Side-chain substitutions in a minibinder against Sphingomonas GTP cyclohydrolase

The target was GTP cyclohydrolase from Sphingomonas, possibly a single domain of it: MIRPATPLTLVLITYTDMDAIERLRPAHVEWIREAIDAGVMLLAGRRDDAAGGVLLFRGTPEHVRPVAESDPFVTGGGATIELVGFPANLAADALAGVLG

The starting design was an 80-residue minibinder: SALENAQALFIFKSQIKHALKVDPDLTEEEGVAFLETVIPKYKGVPKSVADEGKAFAKRLVRAVKKAKAAGGPSPVKKDN

Modelled complex:
């Protein structure tokens, strides 16, 4: 049996309304914690340029899009997102069990 | 799959959170009814996952009502 490598989706967040982002950030952080606890998200970070964030989800963009769009930054109108899907073809040994 | 079930449940929870932001007076019955319109959009969702989503909706409605009944705006702005 041949199976593809674990599908992943990178989500790039771009802030479009900084006042909204400041109001929404506590809810956004809670949403991230919940998504990680639920096993649907692997990691999140703020971009070095302070213009947004980066999220890494399990799954294809088709399956991830409704999850990513539930982000309070998005539902609250403070940010836009872009999705890039890729298979986890190669990974460090430490990540192999996490990626499944 | 287990991943698809987790994604669906997470979406159900997110949908009811959003619905309560739009209408904080949403009742438990209305919250469950709302999710009953959402759940069929996700094929193969086990009844247990759907039930868990509905149970979450009821708990969240109760928590929002309890917070409103506790009254008062936050007393402190200087440290937040």
């Amino acid at each position: 049996m041949i199976r593809p490598a674990t599908p992943l989706t990178l989500v790039l967040i771009t802030y479009t309304d900084m006042d909204a982002i400041e109001r929404l950030r506590p809810a956004h952080v809670e949403w991230i914690r919940e998504a990680i606890d639920a096993g649907v998200m692997l990691l999140a970070g703020r971009r070095d340029d302070a213009a947004g964030g980066v999220l890494l989800f399990r799954g294809t963009p088709e399956h991830v899009r409704p999850v990513a769009e539930s982000d309070p930054f998005v539902t609250g109108g403070g940010a836009t997102i872009e999705l890039v899907g890729f298979p986890a073809n190669l990974a460090a040994d430490a990540l192999a069990g996490v990626l499944g | 799959s287990a991943l698809e079930n987790a994604q669906a449940l997470f979406i159900f929870k997110s949908q009811i959170k959003h619905a309560l932001k739009v209408d904080p007076d949403l009742t438990e019955e209305e919250g469950v009814a709302f999710l009953e319109t959402v759940i069929p959009k996700y094929k193969g969702v086990p009844k247990s996952v759907a039930d868990e989503g509905k149970a979450f909706a009821k708990r969240l409605v109760r928590a929002v009502k309890k917070a409103k009944a506790a009254g008062g705006p936050s007393p402190v702005k200087k440290d937040n």

The site was a largely helical surface, which the binder met with its first helix. Binder Phe10 lay against target Trp31, Glu34, Ala35 and Val67, and binder Ile11 against Pro66 and Val67. Binder Gln7 touched target Val40 and Val67 and hydrogen-bonded to the backbone of Arg58. At one end, binder Leu3 rested on target Val40 and Arg58, and binder Glu4 on His63. At the other, binder Lys17 formed a salt bridge with target Glu34.

Every structure here, and every gain, loss or tie, was computed rather than measured. Each mutant was made from, and compared with, the best design up to that point, called the parent sequence. All substitutions were in the binder.

Leu3His together with His18Pro ranked far worse, and no reliable complex could be modelled. Histidine put a polar ring where leucine had covered target Val40 and Arg58. Binder His18 had no steady partner, but proline lacks a backbone amide hydrogen and could have broken the helix. Either substitution, or both, might have been responsible.

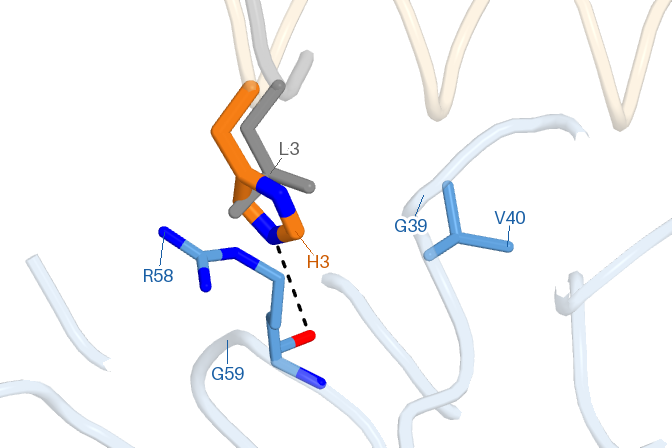
Leu3His is shown near target Val40 and Arg58, with the old side chain in gray, the new one in orange and target residues in blue. Here and below, any dashes link polar atoms that lie close in one sampled model; some don't hold up in repeat predictions, and the text doesn't count them.

With Leu3Val and Phe10Ile, computed binding went down and the binder's placement became uncertain. Both new side chains were smaller and beta-branched, and isoleucine probably could not cover the patch around target Trp31 and Val67 as the phenyl ring had. Their separate effects were not resolved.

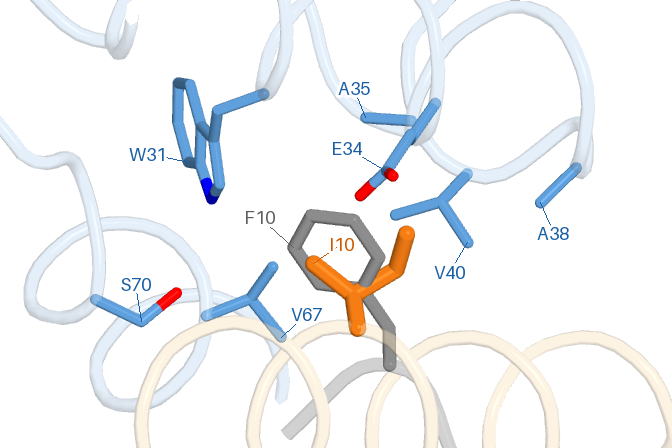
Phe10Ile is shown with target residues including Trp31, Glu34, Ala35 and Val67.

Ala6Tyr ranked worse. The alanine had only grazed target Ala38 and Val40, and there may have been too little room for a large ring, although the mutant gave no dependable structure to confirm this.

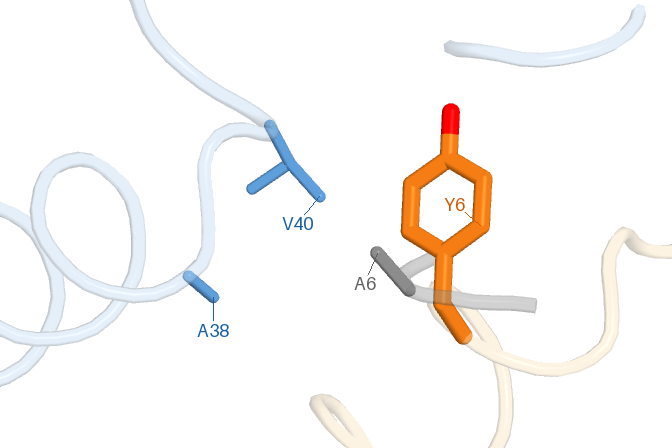
Ala6Tyr is shown beside target Ala38 and Val40.

Gln7Leu lowered computed binding and left the docking uncertain. Leucine might seem suited to target Val40 and Val67, but its side chain could not replace glutamine's hydrogen bond to the Arg58 backbone, a plausible part of the loss.

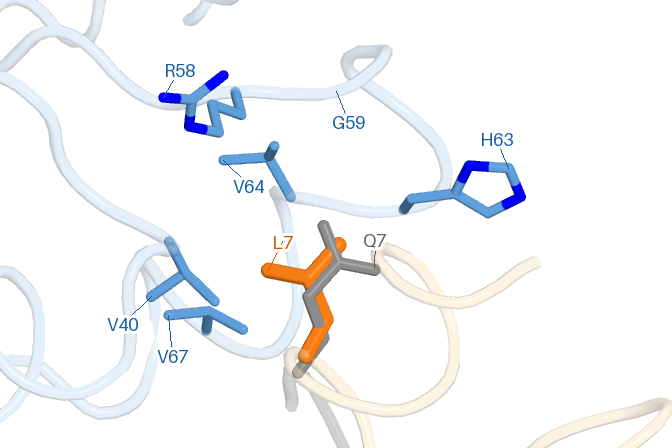
Gln7Leu is shown among target Val40, Arg58, His63 and Val67.

His18Tyr left the ranking about the same. Tyrosine reached target Thr75, where histidine had made no steady contact, but this brought no clear benefit. The starting design remained the parent sequence.

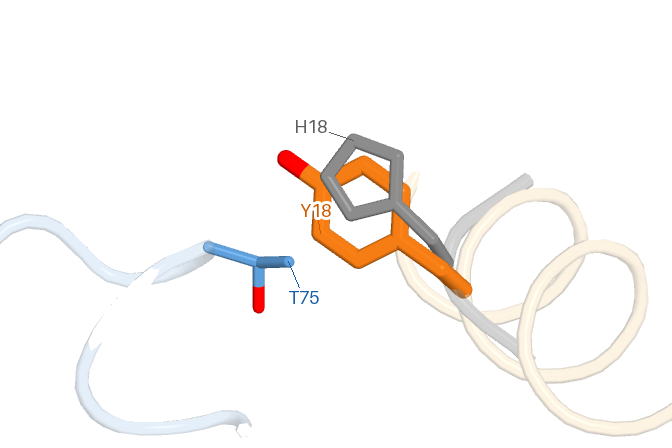
His18Tyr is shown with target Thr75.

Ile11Val raised computed binding and became the parent sequence. Both side chains lay against target Pro66 and Val67, so the contacts did not explain the gain. Being one carbon smaller, valine may have let the helix sit more comfortably.

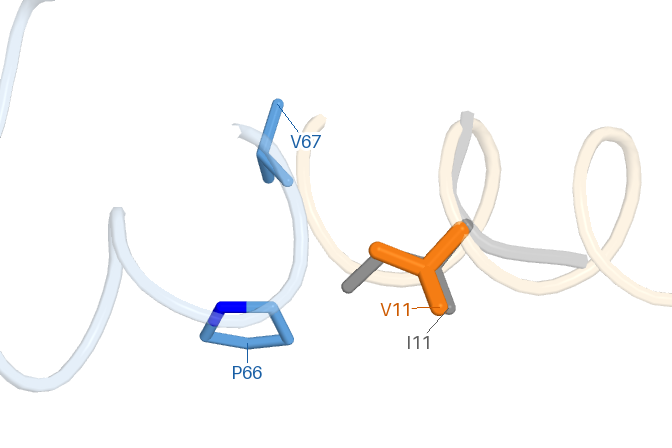
Ile11Val is shown against target Pro66 and Val67.

Lys78Gly, in the C-terminal loop, made little difference and was not kept. Neither lysine nor glycine held a steady target contact. Neighboring binder Asp79 gained a salt bridge to target Arg23, without evident benefit.

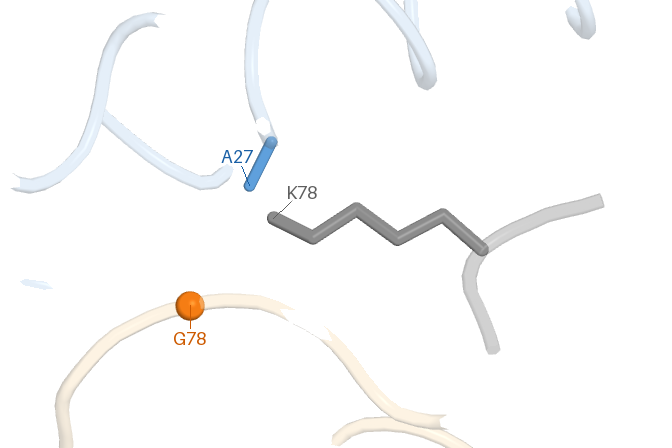
Lys78Gly is shown near target Ala27, with the old binder laid onto the new pose.

Combining Val11Tyr with Lys17Leu sent computed binding sharply down. Tyrosine still touched target Pro66 and Val67 and added Ser70, while leucine gave up the salt bridge to Glu34. Elsewhere, binder Gln7 lost target Val67, binder Phe10 gained Val40, and binder Tyr42 hydrogen-bonded to the backbone of target His63. The bulkier ring may have shifted the helix, but its effect could not be separated from the missing charge.

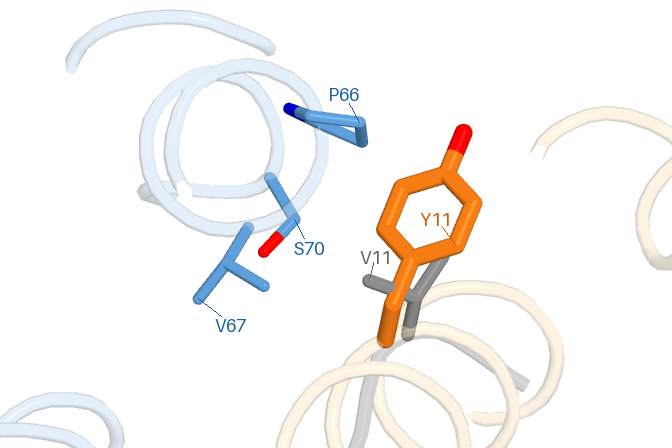
Val11Tyr is shown with target Pro66, Val67 and Ser70.

Lys17Ala on its own ranked worse. Like leucine, alanine lost the salt bridge to target Glu34 and found no replacement, which suggested that the charge pair was contributing.

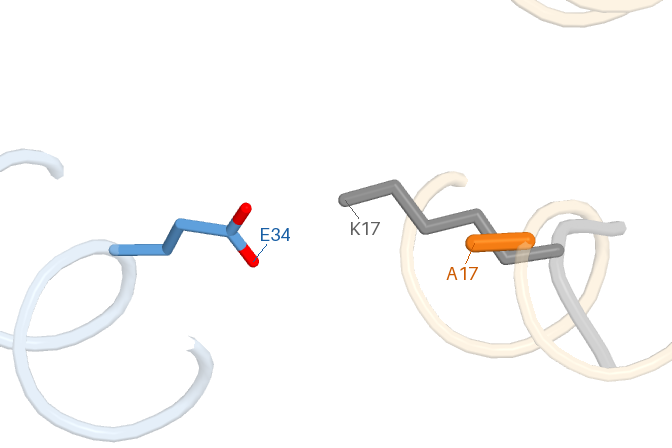
Lys17Ala is shown opposite target Glu34.

Gln7Leu, now in the parent sequence carrying Val11, ranked far worse. Leucine lay against target Val40, His63 and Val67, but the hydrogen bond to Arg58 was gone. Nonpolar packing apparently could not stand in for glutamine's fit.

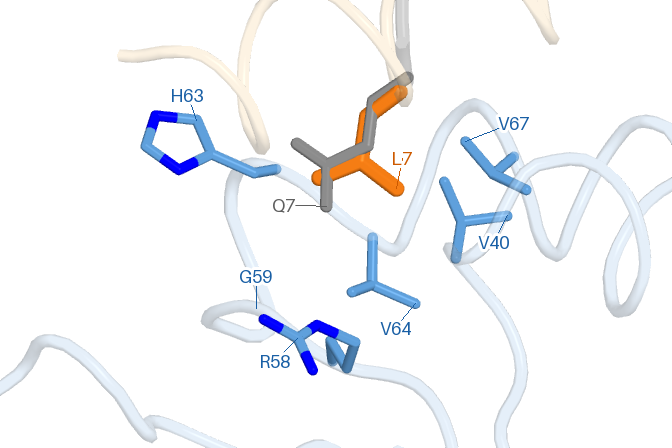
Gln7Leu is shown with target Val40, Arg58, His63 and Val67.

Computed binding also fell steeply with Gln7Asn, and the complex could not be placed with confidence. Asparagine kept the amide but was one methylene shorter, perhaps too short to reach the target Arg58 backbone while lying against Val40 and Val67.

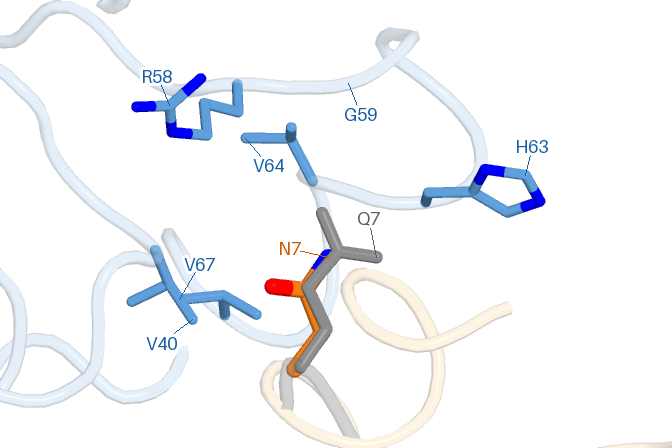
Gln7Asn is shown among target Val40, Arg58, His63 and Val67.

Lys21Arg ranked better and was carried forward with Val11. Lysine had no steady partner, whereas arginine brushed target Ala27 and Pro72, and binder Phe10 picked up target Val40. The broad guanidinium group may have helped settle this end of the helix, though such light contacts were thin evidence.

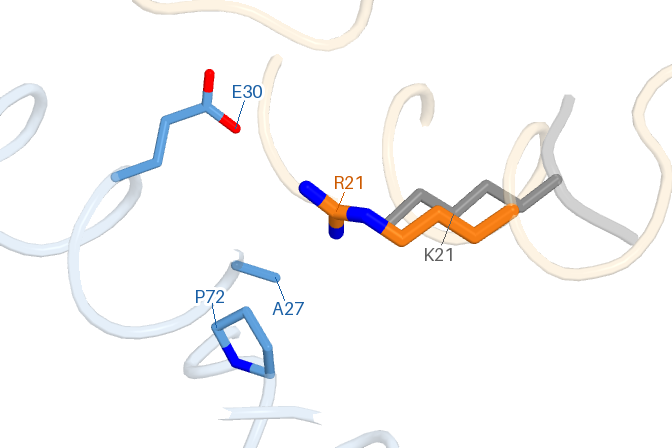
Lys21Arg is shown near target Ala27, Glu30 and Pro72.

When Gln7Leu was made in this new parent sequence, computed binding dropped heavily and no trustworthy docking emerged. Binder Arg21 evidently did not compensate for losing the glutamine and its hydrogen bond to the target backbone.

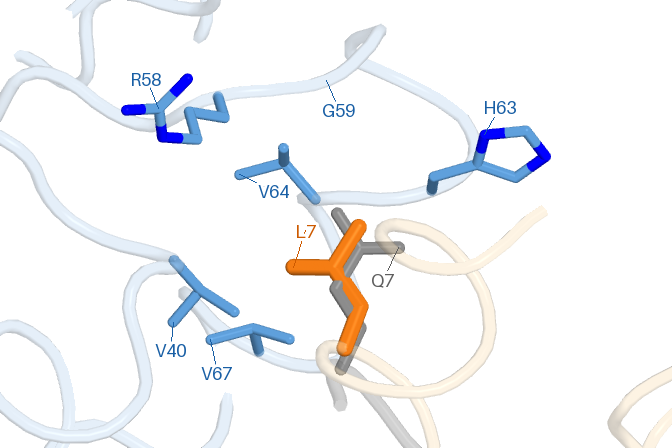
Gln7Leu is shown beside target Val40, Arg58, His63 and Val67.

Tyr42Ile, in a binder loop, moved computed binding up and joined the parent sequence. Both residues rested on target Pro66, but binder Lys43 now formed a salt bridge with target Glu62, and binder Leu3 regained contact with target Val40. The smaller aliphatic side chain may have let the loop settle where those charges could pair.

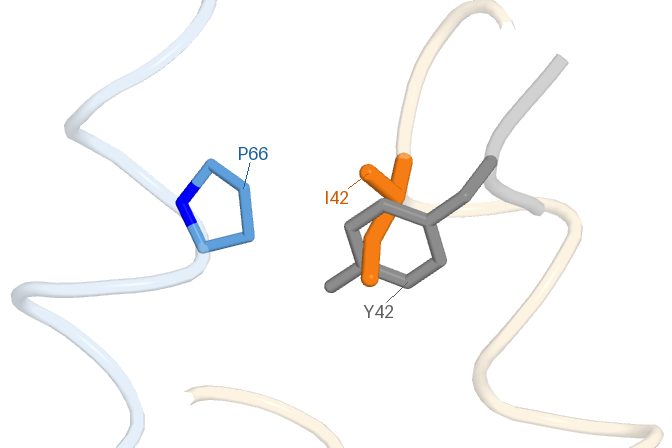
Tyr42Ile is shown against target Pro66.

The Gln7Tyr mutant ranked far worse. Tyrosine kept the hydrogen bond to the target Arg58 backbone and touched Val40, His63 and Val67, and binder Glu4 gained a hydrogen bond to His63. However, binder Leu3 lost target Val40 and Arg58, and binder Phe10 lost Val40. The ring probably pushed its neighbors off the surface, implying that size mattered here as well as hydrogen bonding.

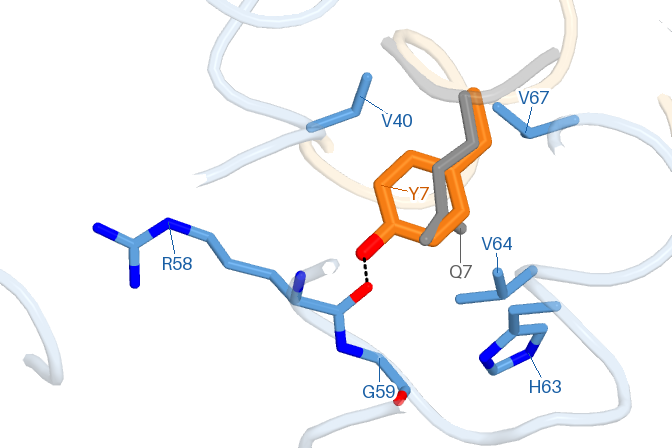
Gln7Tyr is shown among target Val40, Arg58, His63 and Val67.

With Lys77Val and Asp79Phe together, computed binding went up, and both were kept. Lysine had touched target Pro26, whereas valine lay on Ala27 and Glu30. Aspartate had touched target Leu24, whereas phenylalanine only skimmed Glu34. Binder Lys78 also gained target Glu30, and binder Arg21 settled onto target Pro72. The more hydrophobic tail seemed to have moved along the target helix, but neither substitution could be credited alone.

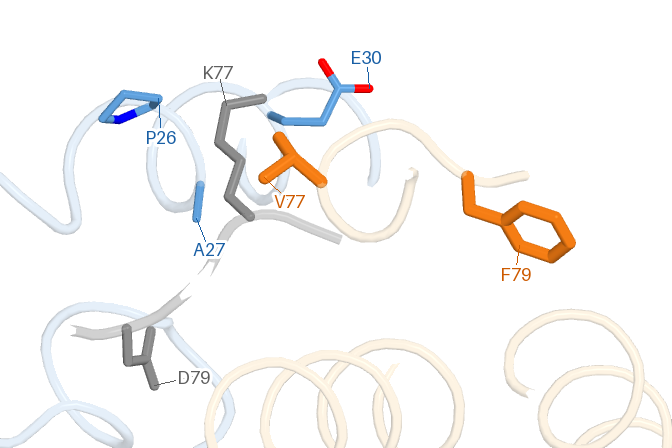
Lys77Val and Asp79Phe are shown near target Pro26, Ala27 and Glu30, with the old binder laid onto the new pose.

The best design overall carried Ile11Val, Lys21Arg, Tyr42Ile, Lys77Val and Asp79Phe: SALENAQALFVFKSQIKHALRVDPDLTEEEGVAFLETVIPKIKGVPKSVADEGKAFAKRLVRAVKKAKAAGGPSPVVKFN

It ranked far better than the start, and its interface was predicted with confidence. Alongside the original contacts, binder Ser14 hydrogen-bonded to target Trp31, binder Gln15 lay against Ser70, and binder His18 touched and hydrogen-bonded to Thr75.

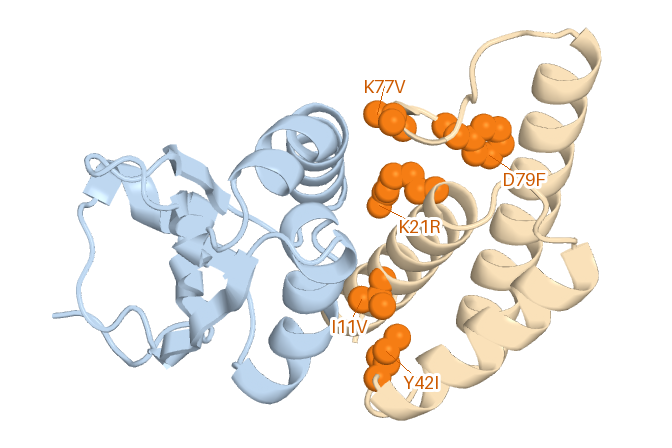
The whole complex is shown with the target in pale blue, the binder in pale orange and the side chains that differ from the start as orange spheres.

For this target, the predictions favored a closely fitting helix across Trp31, Val40, Pro66 and Val67. Binder position 7 needed glutamine among the residues tried, probably for a backbone hydrogen bond made with the right reach and little bulk. Valine was preferred at 11, and lysine at 17 opposite target Glu34. Hydrophobic Leu3 and aromatic Phe10 looked worth keeping in the binder, though they were changed only in double mutants. Around that core, the predictions favored arginine at 21, isoleucine at 42 beside the salt-bridging Lys43, and the hydrophobic pair at 77 and 79. They argued against leucine, asparagine or tyrosine at 7, a large ring at 6 and loss of the charge at 17, and less conclusively against tyrosine at 11 or proline within the helix. An added contact alone was no guarantee of better computed binding.